Scientist: This site mixes clustered acidic side chains with exposed strand backbone and hydrophobic patches. How can an antibody Fv satisfy them together? The target is an HMA domain-containing protein from Heyndrickxia.

Target: MENMTVYAKNATDPSQIQLIEHELKKMDGIERVLSDTNDGEIKIEFNPGQLTQREIITKMEELNVHLILEE

Starting Fv: VH: EVQLVESGGGLVQPGGSLRLSCVASGLTLSNHDMSWVRQAPGKGLEWVSAIRPIGGSTYYSDSVKGRFTISRDSSMNTLYLQMDSLRVEDTAVYFCARPIGGIVVSDGNYRILRGYWGQGTLVTVSS VL: QSVVTQPPSVSAAPGQKVTISCSGGSFNDDKEFTSWYQQLPGTAPKLLIYDDNQRPSGIPDRFSGSKSGTSATLDITGLQTGDEADYYCGTLNFFTKRYVFGGGTKLTVL

In silico complex, binder last:
């Protein structure tokens, strides 16, 4: 199992977070999703034999998650 | 490249005050989990304070709560630590850090952040 | 404030494996996340491992982290003389946002 951490600007809205968690938990290989709506932190535990970080990020972008941009 | 540069350390008497600054380049501070971490001479690391990305919630170790205040200025891309009621046991090198890695997204791509640390600024509290 | 415990020192010969433990934190239910740091003398710490087992780019795969229900560990294989340093674990609770360092482990390569 591996963990990944992302931050999302719109992950402070409870209804948006509920959707994000629900849709991520449907993916084969997702074990757990933790969200902190105070700072938009999302931690995802996943099986790297079933799912890659890139696939998870792509799914979040499909859900209109506004991940923090740098540069 | 990311750089964190601390300043404001020095010699101060017990009960005195100092303000530390950390100027960041290559990293937008308000988007990151930023911390102050200190190390007394010959001792281990001690987490002092953190400020969270986005909303800027602040957290403090029990040893400094009520005496120290973390803040940031987004326009100057600078992290601060206001230290009041200083004690001899606050003597340490103070590091500005993004101590934990994570993923950020950059226009159609993503980037894995490494941990980033400044070189530290020495605070000596002595009578 | 939680106490997080590391052995004060560990030693092994070049080419060997060492394991450094980190215990005494709240490691149940994966609400605590662990990082590992290397500190060479007179320098700032360097991140080796975060989120229990994630290796940032530029860290060789002979460094690995793991966590089980009572402790976290850092494994260093293929030990080199340049690995001689102090090593710290750090724990972050996801909900309280408190970060706690272990006391540090001095690694000697003999």
């Amino acid at each position: 199992m591996e963990n990944m951490t992302v931050y999302a600007k719109n992950a402070t809205d409870p209804s948006q977070i509920q959707l994000i968690e629900h849709e991520l938990k449907k993916m084969d290989g997702i074990e757990r999703v933790l969200s902190d709506t105070n700072d938009g932190e999302i931690k995802i535990e996943f099986n790297p034999g079933q799912l890659t970080q890139r696939e998870i990020i792509t799914k979040m972008e499909e859900l209109n998650v506004h991940l923090i941009l740098e540069e | 490249e990311v750089q964190l540069v601390e300043s404001g350390g020095g010699l101060v008497q017990p009960g005195g005050s100092l303000r530390l600054s950390c100027v960041a380049s290559g990293l937008t501070l308000s988007n990151h989990d930023m911390s102050w971490v200190r190390q007394a001479p010959g001792k281990g690391l001690e987490w002092v304070s953190a400020i969270r990305p986005i909303g800027g919630s602040t957290y403090y170790s029990d040893s400094v709560k009520g005496r120290f205040t973390i803040s940031r200025d987004s326009s100057m891309n600078t992290l601060y630590l206001q230290m009041d009621s200083l004690r001899v046991e606050d003597t340490a090198v103070y590091f500005c850090a993004r101590p934990i890695g994570g993923i950020v997204v950059s226009d159609g791509n993503y980037r894995i952040l490494r941990g980033y640390w400044g070189q530290g600024t020495l605070v000596t509290v002595s009578s | 404030q939680s106490v997080v415990t590391q052995p004060p020192s560990v030693s092994a010969a070049p080419g060997q494996k060492v394991t450094i433990s980190c215990s005494g934190g709240s490691f149940n239910d994966d609400k605590e996340f662990t990082s590992w740091y290397q500190q060479l003398p007179g320098t700032a710490p360097k991140l080796l491992i975060y989120d229990d087992n994630q290796r940032p780019s530029g860290i060789p795969d002979r460094f690995s982290g793991s966590k089980s229900g009572t402790s976290a560990t850092l494994d260093i294989t293929g030990l080199q003389t340049g690995d001689e340093a102090d090593y710290y674990c750090g724990t972050l609770n996801f909900f309280t946002k408190r970060y706690v360092f272990g006391g540090g482990t001095k690694l000697t390569v003999l």

Colleague: All structures and effects on binding here are computed, not measured. Numbering runs sequentially along each chain, and antibody residues are marked heavy or light.

Scientist: Heavy Pro53 in CDR-H2 rests against target Tyr7. What does P53V do?

Colleague: That candidate ranks lower, with no reliable placement on the target. Proline's ring may hold the loop in a useful shape.

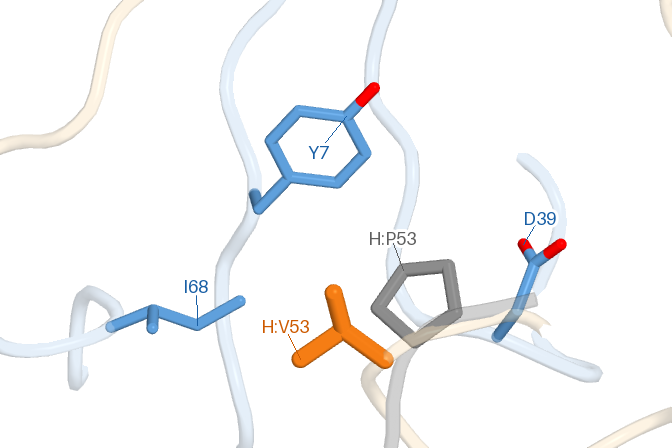
Heavy P53V, old side chain gray and new orange, with target Tyr7, Asp39 and Ile68 in blue. These views use one predicted model apiece and draw its polar contacts as dashes; the description keeps to bonds found in a majority of the models.

Scientist: Light Asp51 in CDR-L2 hydrogen-bonds to target Asn3 and Thr5 and pairs with Lys43. And D51T?

Colleague: It comes out behind, and its pose is uncertain. Neutral threonine cannot keep the salt bridge, which probably matters.

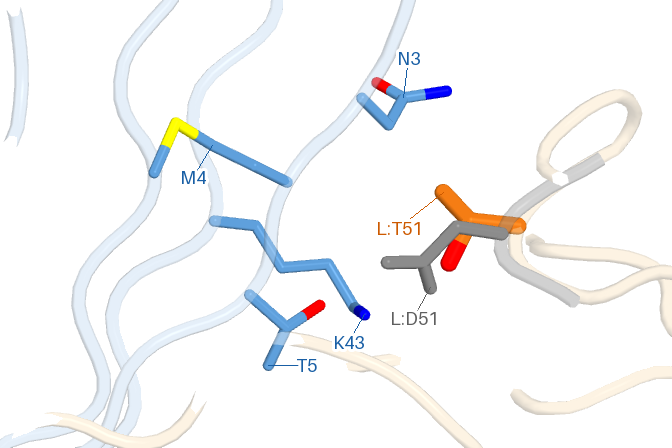
Light D51T overlaid on the earlier pose, with target Asn3, Thr5 and Lys43.

Scientist: What about heavy I54V, shortening a CDR-H2 residue that touches target Ile68?

Colleague: The ranking hardly moves, so isoleucine stays. Valine meets target Tyr7, Lys9, Asp39 and Ile68, but losses elsewhere at target Asn3 and Glu70 may offset that.

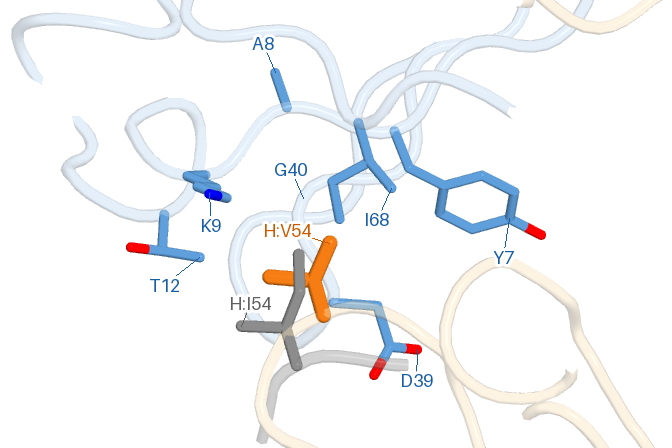
Heavy I54V with target Tyr7, Lys9, Asp39 and Ile68.

Scientist: Heavy Ile112 in CDR-H3 only grazes target Gln53. How does I112R fare?

Colleague: It is predicted to bind better and becomes the best design so far. Arginine forms a salt bridge with target Glu2, apparently outweighing some lost packing elsewhere in the loop.

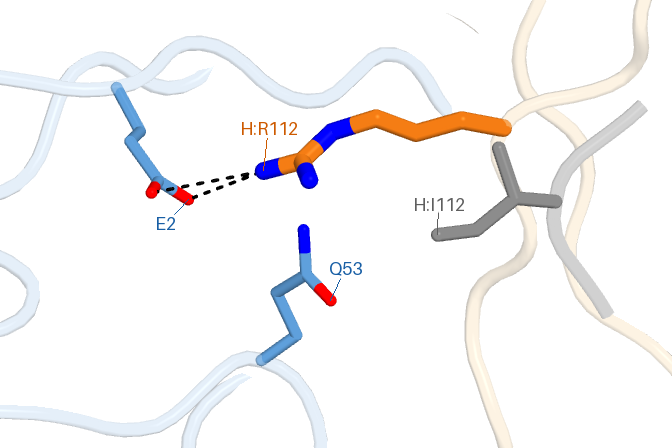
Heavy I112R near target Glu2 and Gln53, with the old binder overlaid on the new pose.

Scientist: Light Phe94 in CDR-L3 lies across target Leu34, Ser35, Asp36, Glu41 and Lys43. What happens with F94R?

Colleague: It ranks far lower, and no dependable pose emerges. Despite the nearby acids, this surface seems to need the flat ring, and target Lys43 could repel arginine.

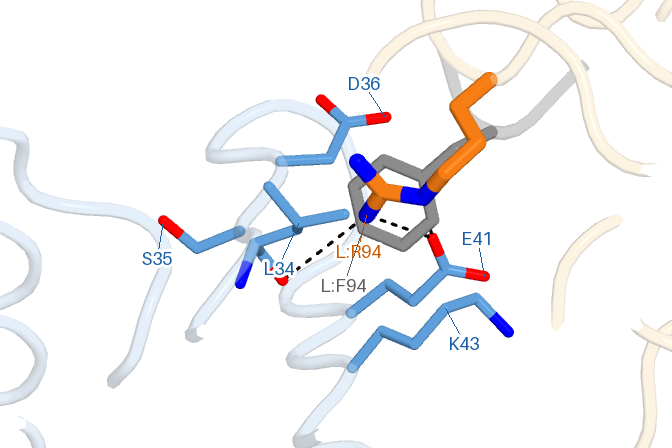
Light F94R with target Leu34, Asp36, Glu41 and Lys43.

Scientist: And heavy D33R in CDR-H1, where aspartate just brushes target Tyr7?

Colleague: That is expected to be a weaker binder. Arginine makes only marginal contact with target Tyr7 and Glu41, which doesn't explain the decline.

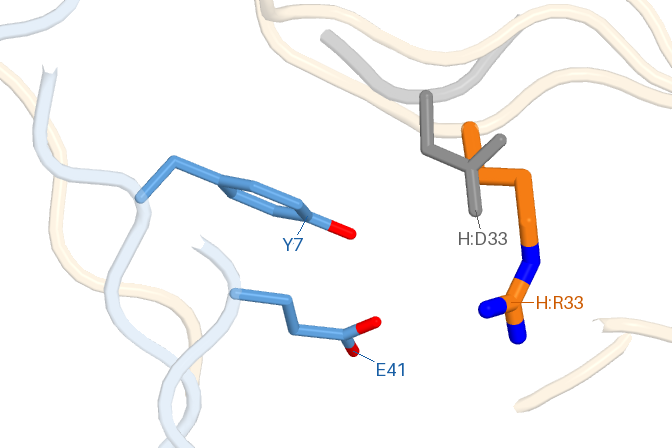
Heavy D33R with target Tyr7 and Glu41.

Scientist: Heavy Thr28 in CDR-H1 hydrogen-bonds through its backbone to target Glu70. What of T28N?

Colleague: It ranks about level and isn't kept. The bond persists, as is plausible for one that needs no particular side chain.

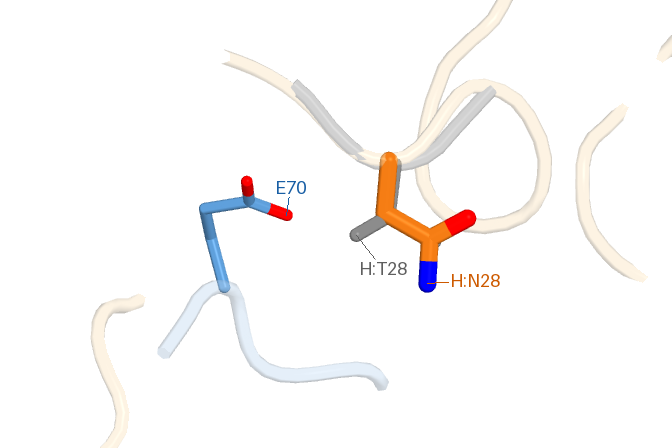
Heavy T28N beside target Glu70.

Scientist: Suppose heavy Pro53, against target Tyr7, takes the swap P53M?

Colleague: That is predicted to destabilize the complex greatly. Methionine touches target Tyr7 and Ile68, but heavy Ile54 leaves Ile68, heavy Arg112 loses its salt bridge, and heavy Asp33 nears target Asp39 and Glu41. The interface may shift into charge repulsion.

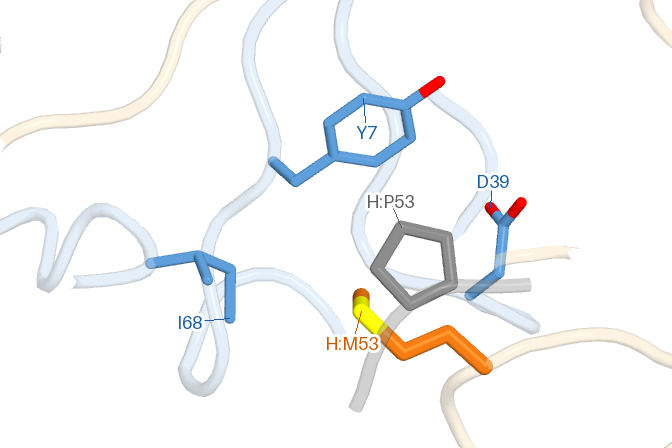
Heavy P53M with target Tyr7, Asp39 and Ile68.

Scientist: In the best design so far, heavy Val104 in CDR-H3 contacts target Val6, Ile57 and Leu69 and shares a backbone hydrogen bond with Glu70. What does V104R give?

Colleague: A lower-ranking candidate. Arginine lies against target Glu70 and bonds to its backbone, but leaves the hydrophobic patch, which probably suits valine better.

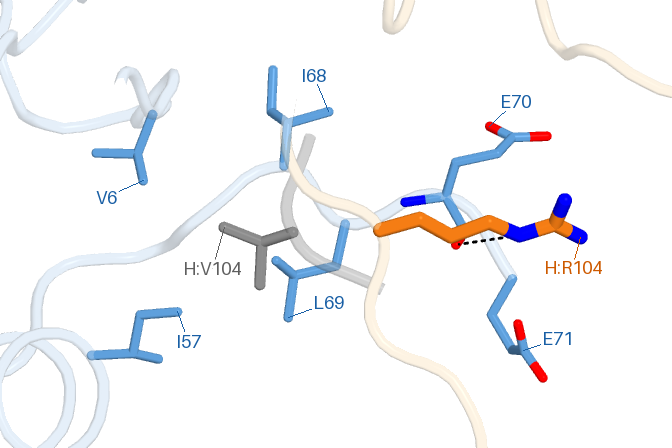
Heavy V104R with target Val6, Ile57, Leu69 and Glu70.

Scientist: How about heavy P53G, replacing the ring that meets target Tyr7?

Colleague: It falls far behind in the prediction. Glycine holds no lasting contact, the heavy Arg112 salt bridge disappears, and heavy Asp33 approaches target Glu41. With valine and methionine also behind, proline's rigidity looks more important than its size.

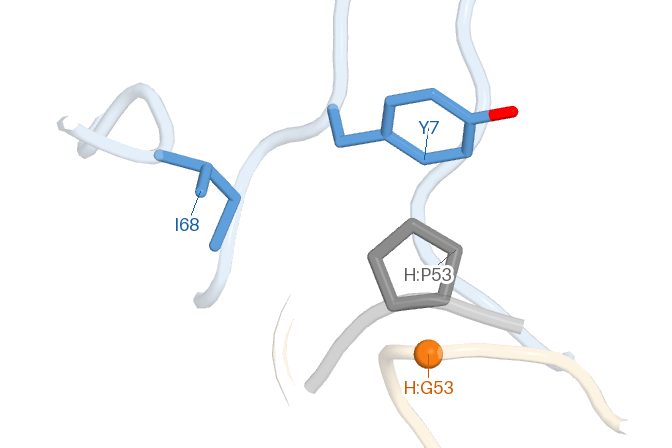
Heavy P53G with target Tyr7 and Ile68.

Scientist: Light Lys97 in CDR-L3 forms salt bridges with target Asp36, Asp39 and Glu41. And K97Y?

Colleague: Predicted binding is much worse. Tyrosine finds no consistent contact, and removing the positive charge likely leaves that acidic cluster less well compensated.

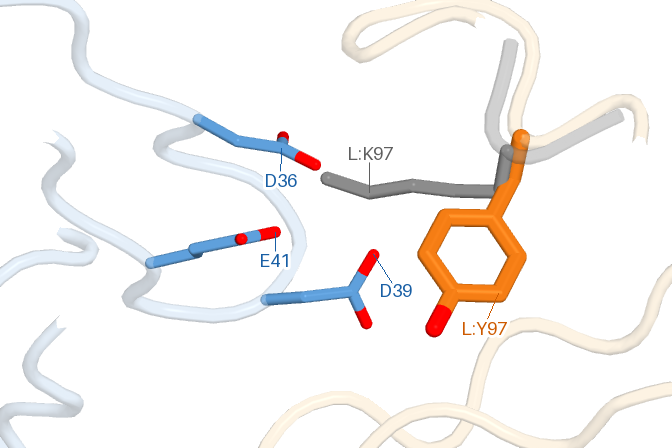
Light K97Y with target Asp36, Asp39 and Glu41.

Scientist: Heavy Leu27 in CDR-H1 scarcely reaches target Glu70. Where does L27R land?

Colleague: Far lower in the ranking. Yet arginine contacts target Glu70 and Glu71, and heavy Arg98 gains a salt bridge to Glu70. These contacts don't explain the loss; perhaps leucine supports its own loop.

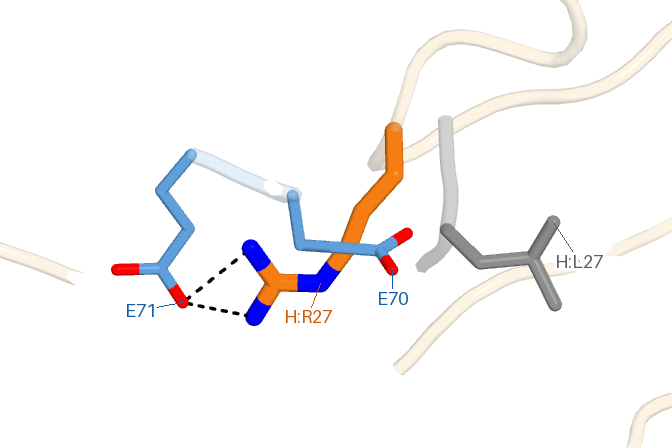
Heavy L27R with target Glu70 and Glu71.

Scientist: Heavy Arg52 in CDR-H2 hydrogen-bonds to target Tyr7 and pairs with Asp39 and Glu41. What about R52H?

Colleague: It is predicted to bind worse. Histidine touches and hydrogen-bonds to target Asp39, but both salt bridges go, probably because it is shorter and mostly neutral.

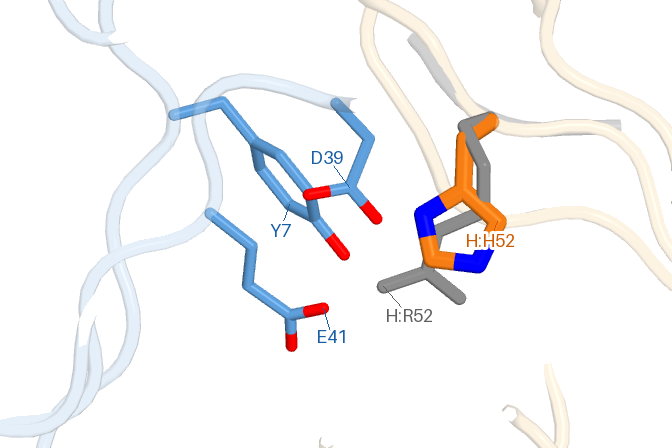
Heavy R52H with target Tyr7, Asp39 and Glu41.

Scientist: Heavy Tyr110 in CDR-H3 now sits against target Met4 and Gln53 and hydrogen-bonds to the Thr5 backbone. What does Y110P do?

Colleague: It comes out ahead in the prediction and is kept alongside heavy I112R. Proline nestles against target Gln53 and Ile57 and may steady the loop, though contacts also shift in the other heavy loops.

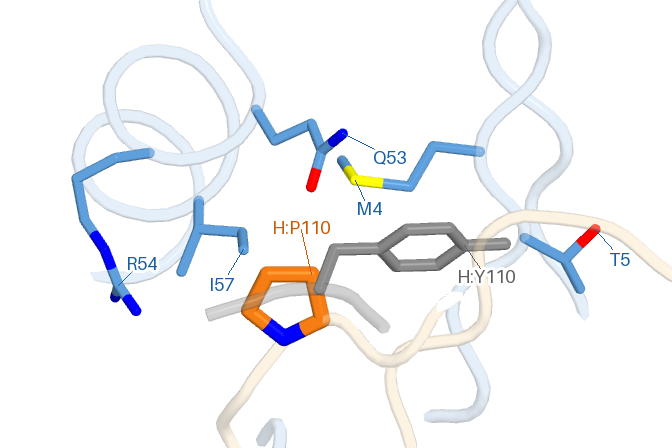
Heavy Y110P with target Met4, Thr5, Gln53 and Ile57.

Scientist: Heavy Ser106 in that same CDR-H3 touches target Leu69, with a hydrogen bond between their backbones. And S106I?

Colleague: This swap ranks higher and is carried forward. Isoleucine spans target Leu69, Glu70 and Glu71, while heavy Asp107 takes over the backbone bond. Broader packing may help, as may heavy Asp33 no longer crowding target Glu41.

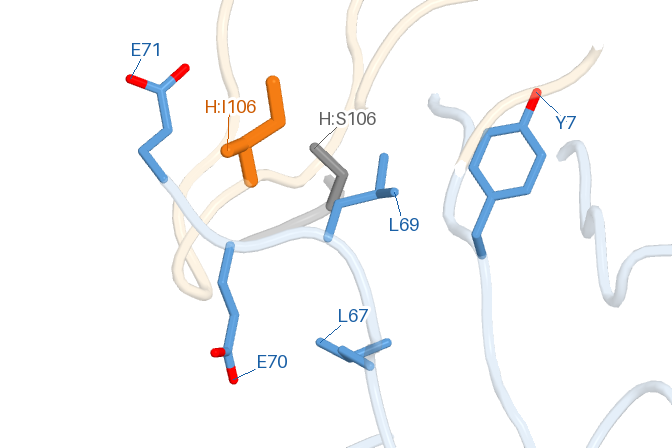
Heavy S106I with target Leu69, Glu70 and Glu71.

Scientist: Heavy Thr28 now only skims target Glu71. How does T28L compare?

Colleague: The prediction is essentially unchanged, so threonine remains. Leucine merely brushes target Glu70 and Glu71, suggesting, as asparagine does, that this side chain contributes little.

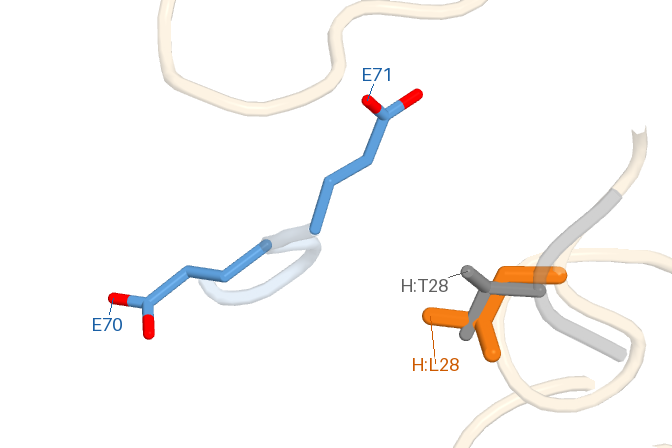
Heavy T28L with target Glu70 and Glu71.

Scientist: Which design is best overall?

Colleague: Heavy S106I+Y110P+I112R ranks far above the start, with a confidently predicted interface.

Final Fv: VH: EVQLVESGGGLVQPGGSLRLSCVASGLTLSNHDMSWVRQAPGKGLEWVSAIRPIGGSTYYSDSVKGRFTISRDSSMNTLYLQMDSLRVEDTAVYFCARPIGGIVVIDGNPRRLRGYWGQGTLVTVSS VL: QSVVTQPPSVSAAPGQKVTISCSGGSFNDDKEFTSWYQQLPGTAPKLLIYDDNQRPSGIPDRFSGSKSGTSATLDITGLQTGDEADYYCGTLNFFTKRYVFGGGTKLTVL

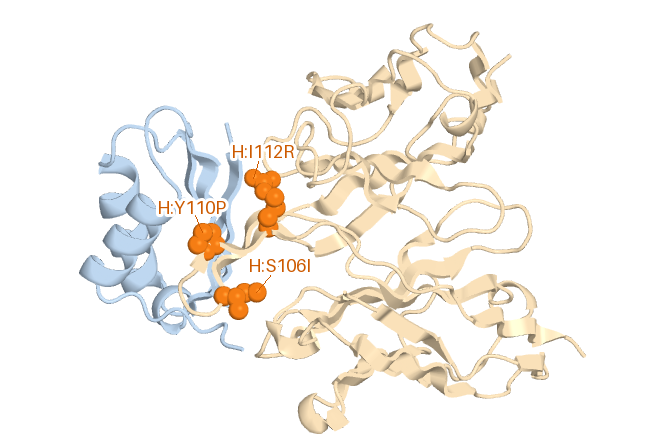
The final complex, target pale blue and binder pale orange, with heavy S106I+Y110P+I112R as orange spheres.

Scientist: So what does this target want from a binder?

Colleague: The predictions favor well-placed positive charges: heavy Arg52 and light Lys97 at the target's Asp36, Asp39 and Glu41 cluster, and heavy Arg112 at target Glu2. They also favor acidic light Asp51 opposite target Lys43, aromatic light Phe94 over target Leu34, and rigid heavy Pro53 against target Tyr7.

In CDR-H3 they favor backbone pairing with target Thr5 and Leu69, surrounded by nonpolar side chains: heavy Ile103, Val105, Ile106 and Pro110, the first two supported by modelled contacts alone. They disfavor removing those charges or rings, or adding arginine simply because an acid is nearby: it ranks lower at heavy 27, 33 and 104 and at light 94.